# Design review: a nanobody against the exodeoxyribonuclease VII small subunit

Target, the small subunit of exodeoxyribonuclease VII from Gammaproteobacteria: MSRDTYEANIAFIEQTVKRLERNEVSIDELETLAREFADARKFCADRLTRIESVVQATLGAEEDQSGERT

Starting nanobody (VHH): ELQLVESGGGLVQAGGSLTVSCAASGRTFGIFIMGWSRQAPGKERELVAGIQSDGSTKYADSVKGRFTISRDNAKNTLYLQMNSLKPEDTAMYYCAALQLLRYATGDVELSLYWGQGTQVTVSG

Backbone model:
């Protein structure tokens, strides 16, 4: 349905780069493509941040358990 | 950072002609698509014309045959030549650029940039 895995989002990013390099992107889709690309990058970054948090919690005390996001 | 600055807008009589320009500065490599959009008061922004890196162009039906988009890659400048202007062409005209950057880390960034706009007013 949508890109809801790390692998699917990475594939979307890679495919988008290939489409741009081949001039296969329509001018009509610019805003949507830029937004979806940013969403895919954020998804991947957020997943990696969650993995890092689990590793930090396993290794010791966590100052950011206060829930500061970003 | 890529910066886009439009110029050349103004007041023109119906039936007249005007050229607007958009100068790109800063990190200007990796620009794949540039274009013009416009927004009239109370209306949604609409694509007017676009041009890809291979020179292929696309126009909104409302401007076909009257408007011509071009780009000068040596000057990093985008142009829109507007002929046979009508009062309904009155709008703020915005330049846009889609840029793909690759970083040494392997990271890839795709960004859509907009200029501040230049006003075109067509009086009957």
């Amino acid at each position: 349905m949508s890109r809801d895995t790390y692998e699917a989002n990475i594939a979307f990013i890679e495919q988008t780069v290939k489409r741009l390099e081949r001039n296969e992107v329509s001018i009509d889709e610019l805003e949507t493509l830029a937004r979806e690309f940013a969403d895919a990058r954020k998804f991947c970054a957020d997943r990696l941040t969650r993995i890092e948090s689990v590793v930090q919690a396993t290794l010791g005390a966590e100052e950011d358990q206060s829930g500061e996001r970003t | 950072e890529l910066q886009l600055v439009e110029s050349g807008g103004g007041l023109v009589q119906a039936g007249g002609s005007l050229t607007v320009s958009c100068a790109a500065s800063g990190r200007t490599f990796g620009i794949f698509i540039m274009g013009w959009s416009r927004q009239a008061p109370g209306k949604e922004r609409e694509l007017v014309a676009g041009i890809q890196s291979d020179g292929s162009t696309k126009y909104a039906d409302s401007v076909k045959g009257r408007f011509t988009i071009s780009r000068d890659n040596a000057k990093n400048t985008l142009y829109l030549q507007m002929n046979s202007l009508k009062p309904e062409d009155t709008a703020m005209y915005y330049c846009a650029a889609l840029q793909l950057l690759r970083y040494a880390t392997g990271d890839v960034e795709l960004s859509l940039y907009w200029g501040q706009g230049t006003q075109v007013t067509v009086s009957g």

The site comprised two helical stretches of the target and the loop between them. The helices offered a hydrophobic surface of Val17, Leu20, Leu30, Leu33 and Phe37, with charged Glu21, Glu31 and Arg41 alongside, while the loop presented Asn23, Val25, Ser26, Ile27 and Asp28. The starting nanobody met the helices mainly through CDR3 and the loop mainly through CDR2, with CDR1 touching both. Residues are numbered sequentially along each chain, not by an antibody scheme.

Every structure and binding outcome described here was predicted by computation, not measured. Each candidate was made from the working design, the best one up to that point, and compared with it.

## 1. Q52N

The CDR2 mutation Q52N was predicted to leave binding about the same. The binder's Gln52 had hydrogen-bonded to the backbone of target Val25. Asparagine, with the same amide on a shorter arm, lost that bond and rested against target Asn23 instead. Either the bond mattered little here or the new contact made up for it. The starting sequence remained the working design.

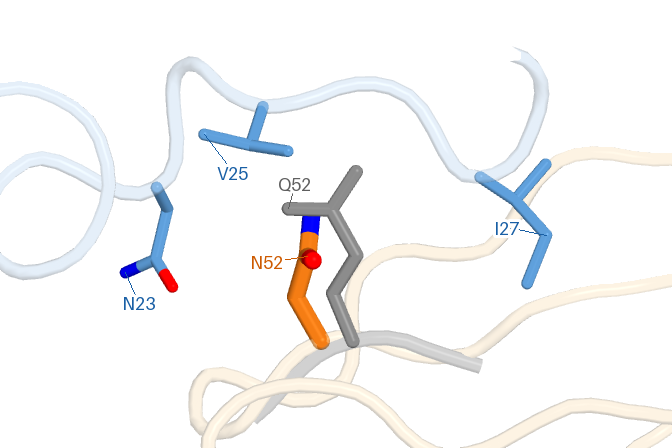
Q52N with target Asn23, Val25 and Ile27, showing the old side chain in gray, the new one in orange and target residues in blue. Each close-up shows one of several predicted models, with close polar atoms joined by dashes; the description keeps to bonds found in a majority of the models.

## 2. I51V, D54T and L98F

Together, I51V and D54T in CDR2 and L98F in CDR3 were predicted to impair binding severely. The binder's Ile51 had made no stable target contact, whereas Asp54 had lain against target Asn23 and Leu98 against target Leu30. The candidate could not be placed reliably on the target and was dropped. A rigid ring may have crowded Leu30, but the effects of the three mutations could not be separated.

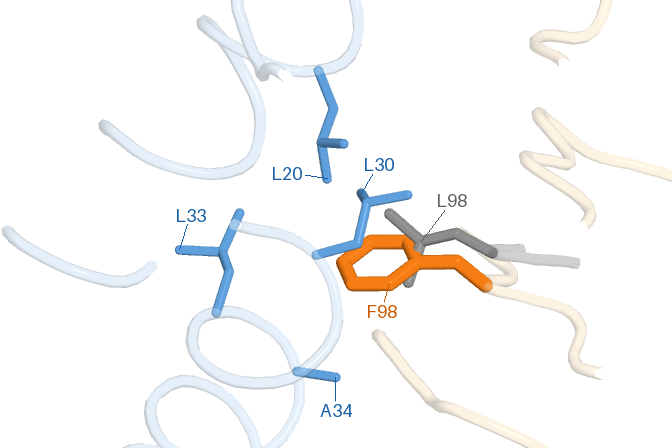
L98F with target Leu20, Leu30, Leu33 and Ala34.

## 3. F32I

In CDR1, F32I was predicted to weaken binding. The ring of binder Phe32 had covered target Leu20 and Glu21, and a smaller, branched isoleucine may have been unable to reach as far. No dependable model of the new complex emerged to check that, and the mutation was not kept.

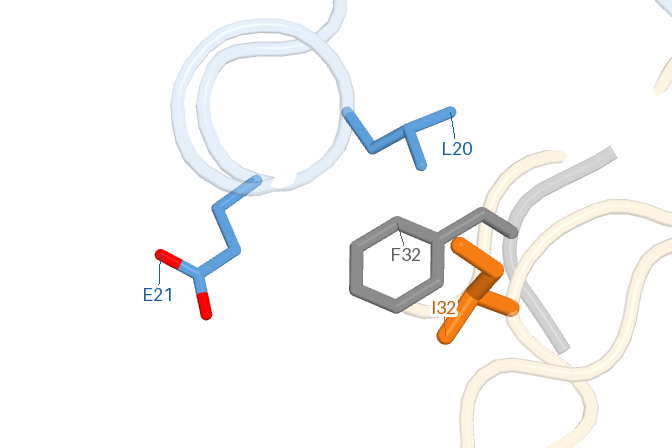
F32I beside target Leu20 and Glu21.

## 4. G50R

Introducing G50R into CDR2 was predicted to weaken binding greatly. The binder's Gly50 had only grazed target Ile27, and with arginine the binding arrangement became uncertain. Because glycine has no side chain, even light contact can mean that the target lies close to the backbone, probably leaving no room for a long, charged residue. Glycine stayed.

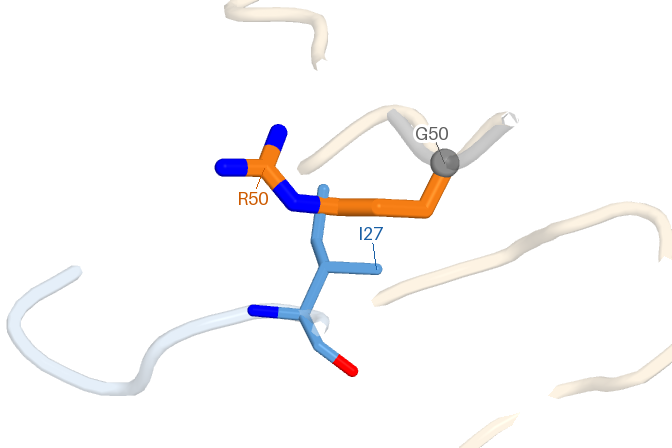
G50R near target Ile27, with the variant laid onto the working design's pose.

## 5. D54L

The candidate carrying D54L in CDR2 was predicted to bind more weakly and was set aside. The binder's Asp54 had sat against target Asn23, while the leucine's contacts could not be established. A hydrocarbon side chain plausibly made a poorer neighbour for that polar amide.

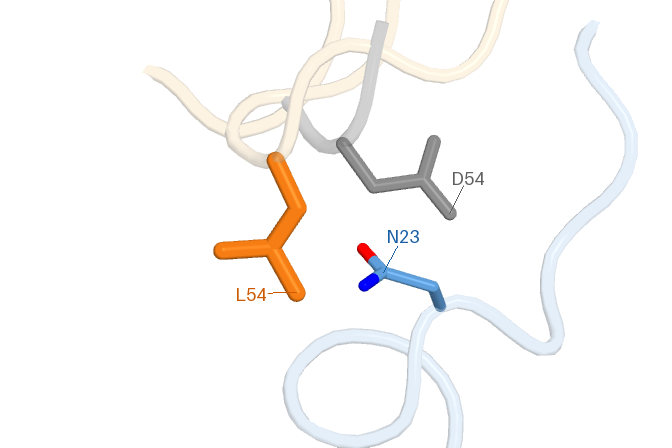
D54L beside target Asn23.

## 6. R102Y, V108F and E109Y

Three aromatic substitutions in CDR3, R102Y, V108F and E109Y, were predicted to impair binding greatly. The binder's Arg102 had formed a salt bridge with target Glu21. Its Val108 had leaned on target Phe37 and used its own backbone to hydrogen-bond with target Arg41, while binder Glu109 had brushed those same residues.

The candidate gave no trustworthy complex and was discarded. Tyrosine could not have preserved the salt bridge, and the added rings may have crowded the helical surface, but no single cause was isolated.

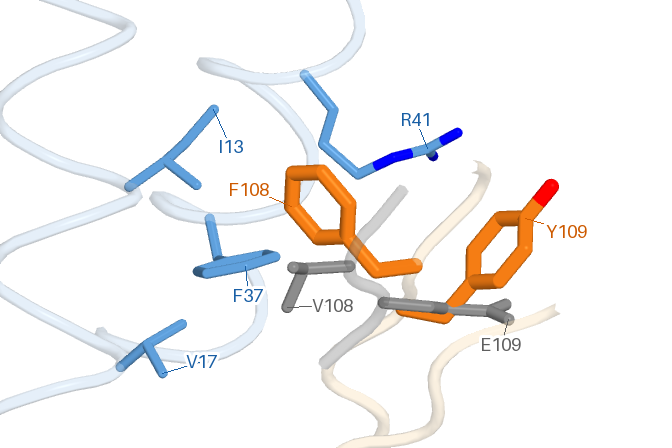
V108F and E109Y with target Ile13, Val17, Phe37 and Arg41.

## 7. L110Y

On its own, L110Y in CDR3 was predicted to weaken binding sharply. The binder's Leu110 had nestled among target Leu20, Leu33 and Phe37, spanning both helices. Tyrosine would bring extra bulk and a hydroxyl that is costly to bury in such nonpolar surroundings. That was a likely explanation, although the variant's position on the target was unresolved. Leucine was retained.

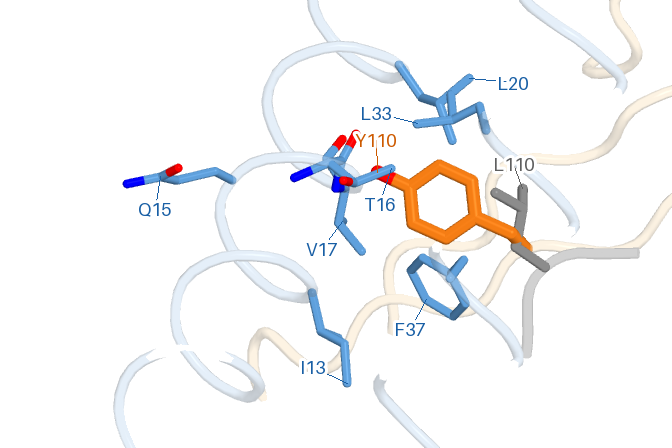
L110Y laid onto the working design's pose, with target Ile13, Gln15, Thr16, Val17, Leu20, Leu33 and Phe37.

## 8. I33F

The CDR1 mutation I33F was predicted to impair binding. The binder's Ile33 had fitted against target Val25 and Leu30, where the loop meets a helix. Phenylalanine is also hydrophobic, so its size or shape was the more probable difficulty, though no reliable structure showed this. The working design was unchanged.

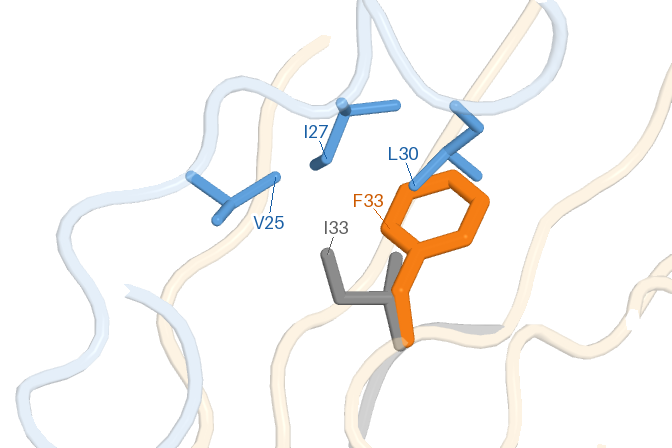
I33F superimposed on the working design's pose, with target Val25, Ile27 and Leu30.

## 9. D107W, L110V and L112V

Combining D107W, L110V and L112V in CDR3 was predicted to weaken binding severely. The binder's Asp107 had formed a salt bridge with target Arg41, Leu110 had met target Leu20, Leu33 and Phe37, and Leu112 had lain on target Leu30 and Glu31. The mutations removed a charge pair and shortened two hydrophobic side chains, any of which could have contributed. The candidate had no well-defined placement and went no further.

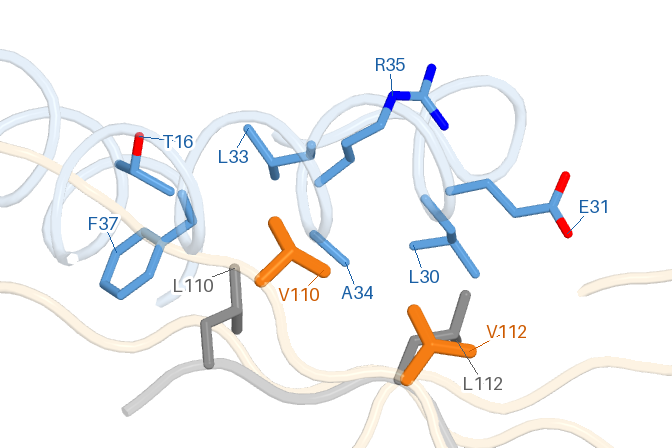
L110V and L112V laid onto the working design's pose, with target Thr16, Leu30, Glu31, Leu33, Ala34, Arg35 and Phe37.

## 10. K58E

Reversing a CDR2 charge with K58E was predicted to improve binding. The binder's Lys58 had rested on target Ile27 and formed a salt bridge with target Asp28. Glutamate kept the Ile27 contact, extended it to target Ser26 and hydrogen-bonded to the Ile27 backbone. Nearby, binder Asp54 gained a hydrogen bond to target Asn23.

Charge alone would have argued against this mutation, since it traded a salt bridge for a negative group close to target Asp28. However, exposed salt bridges often contribute little, and a carboxylate is a good acceptor for a backbone NH. The closer fit to the loop apparently outweighed any repulsion. This candidate became the working design.

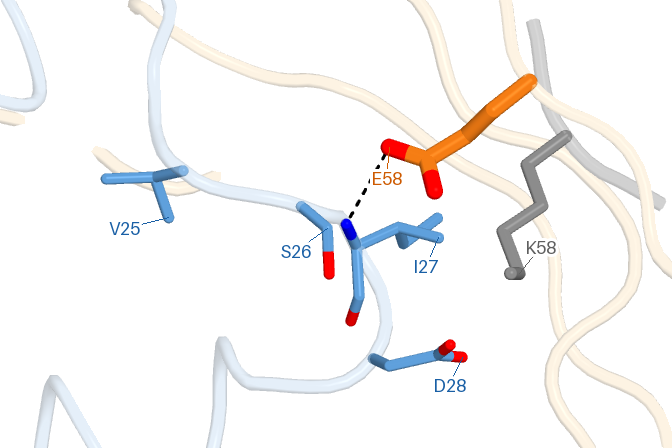
K58E with target Val25, Ser26, Ile27 and Asp28.

## 11. F29S, F32R and I33V

Changing CDR1 with F29S, F32R and I33V was predicted to strengthen binding. Binder position 29 had no lasting target contact before or after. Where binder Phe32 had covered target Leu20 and Glu21, arginine lay against Leu20 and hydrogen-bonded to its backbone. The smaller binder Val33 kept contact with target Leu30 but gave up target Val25. Elsewhere, binder Gln52 gained a hydrogen bond to the backbone of target Asn23, and binder Glu109 lost contact with target Arg41.

Arginine can pack with its stem while donating hydrogen bonds from its tip, which may have suited this spot, but the gain could be credited only to the group. All three mutations were carried forward.

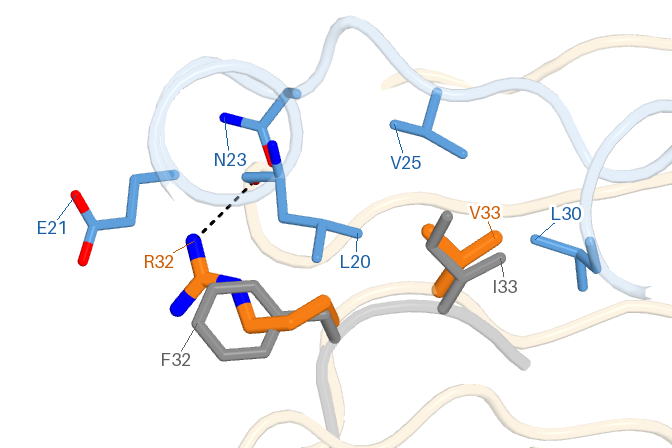
F32R and I33V with target Leu20, Glu21, Asn23, Val25 and Leu30.

## 12. E58Y

In CDR2, E58Y was predicted to impair binding greatly. Tyrosine still touched target Ile27, but lacked the glutamate's hydrogen bond to that backbone and its contact with target Ser26. The binder's Gln52 also lost its bond to the backbone of target Asn23, while binder Val33 gained contact with Ile27. Nonpolar packing seemed a poor substitute for polar bonds to the loop, and the binder kept Glu58.

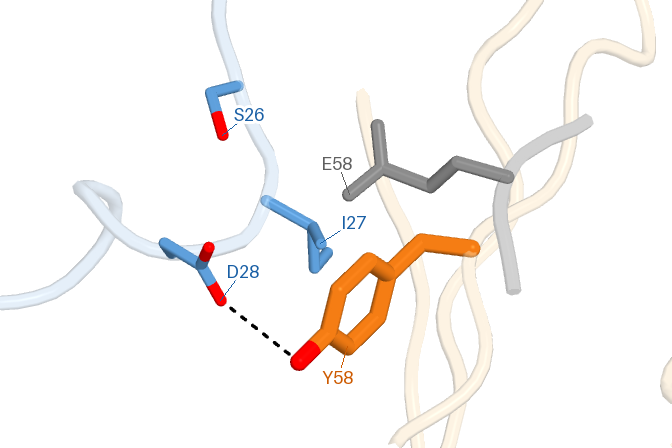
E58Y beside target Ser26, Ile27 and Asp28.

## 13. R32H, E58Q and L100V

One mutation in each CDR, R32H, E58Q and L100V, made a combination that was predicted to weaken binding greatly. The binder's His32 preserved both the packing and the backbone hydrogen bond at target Leu20. Its Gln58 still bonded to the backbone of target Ile27 but no longer touched target Ser26. Binder Val100 only skimmed target Leu20, where leucine had engaged both Val17 and Leu20. The bond from binder Gln52 to the target Asn23 backbone also disappeared.

Thinner packing at binder positions 100 and 58 was a plausible cause, though neither mutation was tested alone. The candidate was rejected.

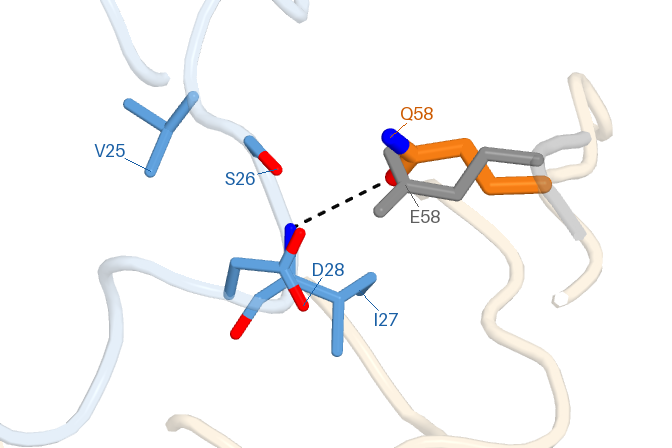
E58Q with target Val25, Ser26, Ile27 and Asp28.

## 14. E58A

Trimming a CDR2 side chain with E58A was predicted to weaken binding. Alanine scarcely reached target Ile27, losing the glutamate's backbone hydrogen bond there and its contact with target Ser26. This suggested that glutamate contributed interactions of its own, beyond simply displacing the original lysine. It remained in the working design.

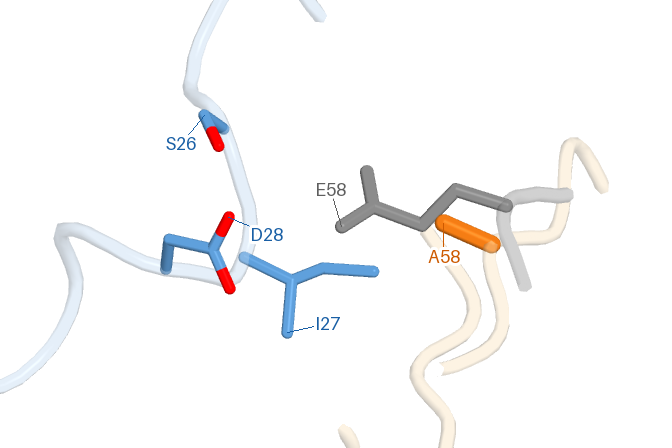
E58A near target Ser26, Ile27 and Asp28.

## 15. Q52R

The CDR2 mutation Q52R was predicted to improve binding. Like glutamine, arginine lay against target Asn23 and hydrogen-bonded to the backbone of target Val25. It gave up the glutamine's bond to the Asn23 backbone, but the backbone of neighbouring binder Ser53 gained a hydrogen bond to Asn23. Arginine may have seated CDR2 better against the loop, although this exchange of bonds did not fully explain the gain. Arg52 joined the working design.

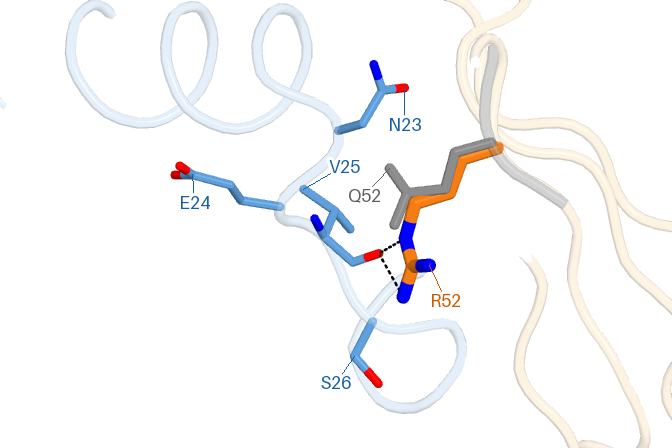
Q52R with target Asn23, Glu24, Val25 and Ser26.

## 16. R52S

At the same CDR2 position, R52S was predicted to impair binding. Serine still touched target Asn23 but made no bond to the target Val25 backbone, and binder Ser53 lost its backbone hydrogen bond to Asn23. The binder's Glu58 no longer sat close to the like-charged target Asp28, yet any relief this brought was evidently insufficient. Arginine stayed.

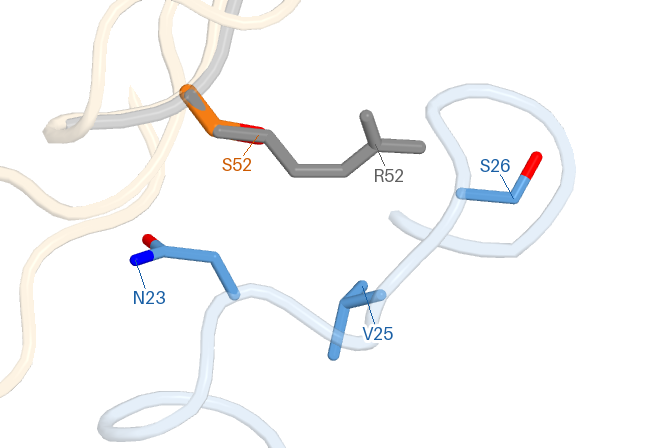
R52S beside target Asn23, Val25 and Ser26.

## 17. V108L

Predicted binding was essentially unchanged by V108L in CDR3. Both residues leaned on target Phe37 and hydrogen-bonded through their own backbone to target Arg41. Such a bond needs no particular side chain, and there appeared to be room for a slightly larger aliphatic group. The working design kept valine.

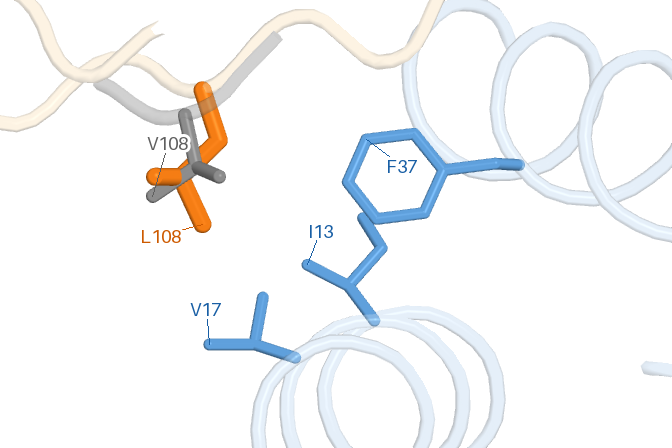
V108L with target Ile13, Val17 and Phe37.

## 18. R52N

Placing R52N in CDR2 was predicted to weaken binding, and it was not adopted. Asparagine retained contact with target Asn23, but the bond to the target Val25 backbone vanished, as did the one from the binder Ser53 backbone to Asn23. Since Q52N had earlier lost the Val25 bond at no evident cost, arginine's advantage probably involved more than that bond, perhaps the positioning of Ser53.

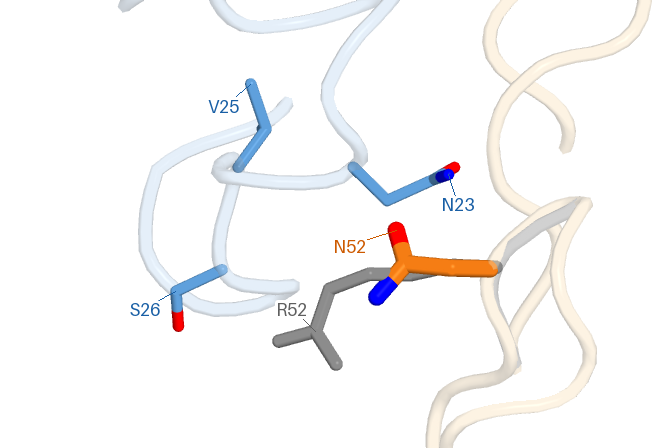
R52N near target Asn23, Val25 and Ser26.

## 19. D54N, E58K and L98F

Jointly, D54N and E58K in CDR2 and L98F in CDR3 were predicted to impair binding severely. The binder's Asp54 had contacted target Asn23, and its Leu98 target Leu30. Binder Glu58 had lain along target Ser26 and Ile27, hydrogen-bonding to the serine and to the isoleucine's backbone.

No convincing complex was obtained, and the candidate was dropped. Lysine cannot accept hydrogen bonds as glutamate does, and the result agreed with the earlier gain from K58E. However, L98F had also appeared in another much poorer candidate, so the loss could not be assigned to lysine alone.

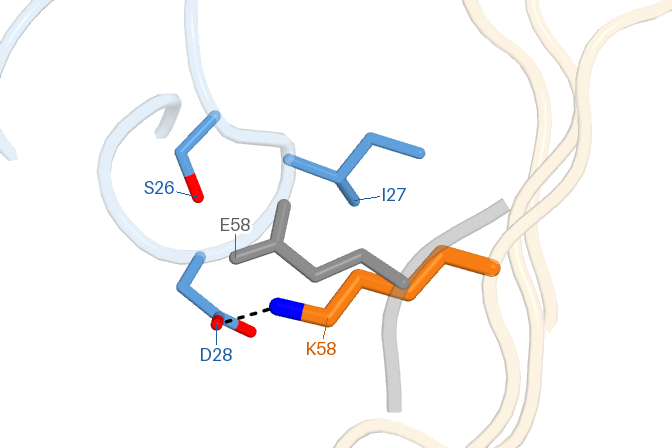
E58K with target Ser26, Ile27 and Asp28.

## The resulting design

The best design overall was candidate 15: ELQLVESGGGLVQAGGSLTVSCAASGRTSGIRVMGWSRQAPGKERELVAGIRSDGSTEYADSVKGRFTISRDNAKNTLYLQMNSLKPEDTAMYYCAALQLLRYATGDVELSLYWGQGTQVTVSG

It carried F29S, F32R, I33V, Q52R and K58E and was predicted to bind far better than the starting nanobody, although confidence in its modelled interface was only moderate. In that model, binder Arg32 hydrogen-bonded to the backbones of target Leu20 and Glu21, and the starting salt bridge between binder Asp107 and target Arg41 no longer appeared.

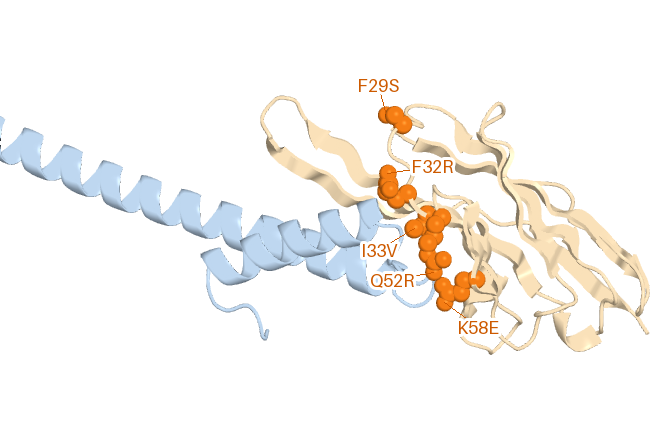
The whole final complex, with the target in pale blue, the binder in pale orange and side chains that differ from the start as orange spheres.

## What this target wants from a binder

Along the target's loop, the predictions favored long polar side chains able to hydrogen-bond to its backbone. The clearest cases, each isolated by single mutations, were binder Glu58 at target Ser26 and Ile27, despite the nearby Asp28, and binder Arg52 at target Asn23 and Val25. The binder's small polar Ser53 and Asp54 completed the contact with Asn23. Binder Arg32 similarly reached the backbone of the adjoining helix, but was favored only as part of a group with Ser29 and Val33.

Over the helices, the predictions favored keeping aliphatic side chains: binder Leu110 among target Leu20, Leu33 and Phe37, binder Leu100 on target Val17 and Leu20, and binder Val33, Leu98 and Leu112 around target Leu30. Binder position 108 accepted valine or leucine. The salt bridge from binder Arg102 to target Glu21 persisted, as did the contacts of framework Leu47 and Trp114 with target Ile27 and Glu31, though none was tested separately.

The predictions disfavored aromatic rings at binder positions 33, 58 and 110, arginine at 50, isoleucine at 32, leucine at 54, and short replacements for Arg52 or Glu58. Shortening the CDR3 leucines or adding other rings to that loop also fared poorly, although those mutations were seen only in combinations.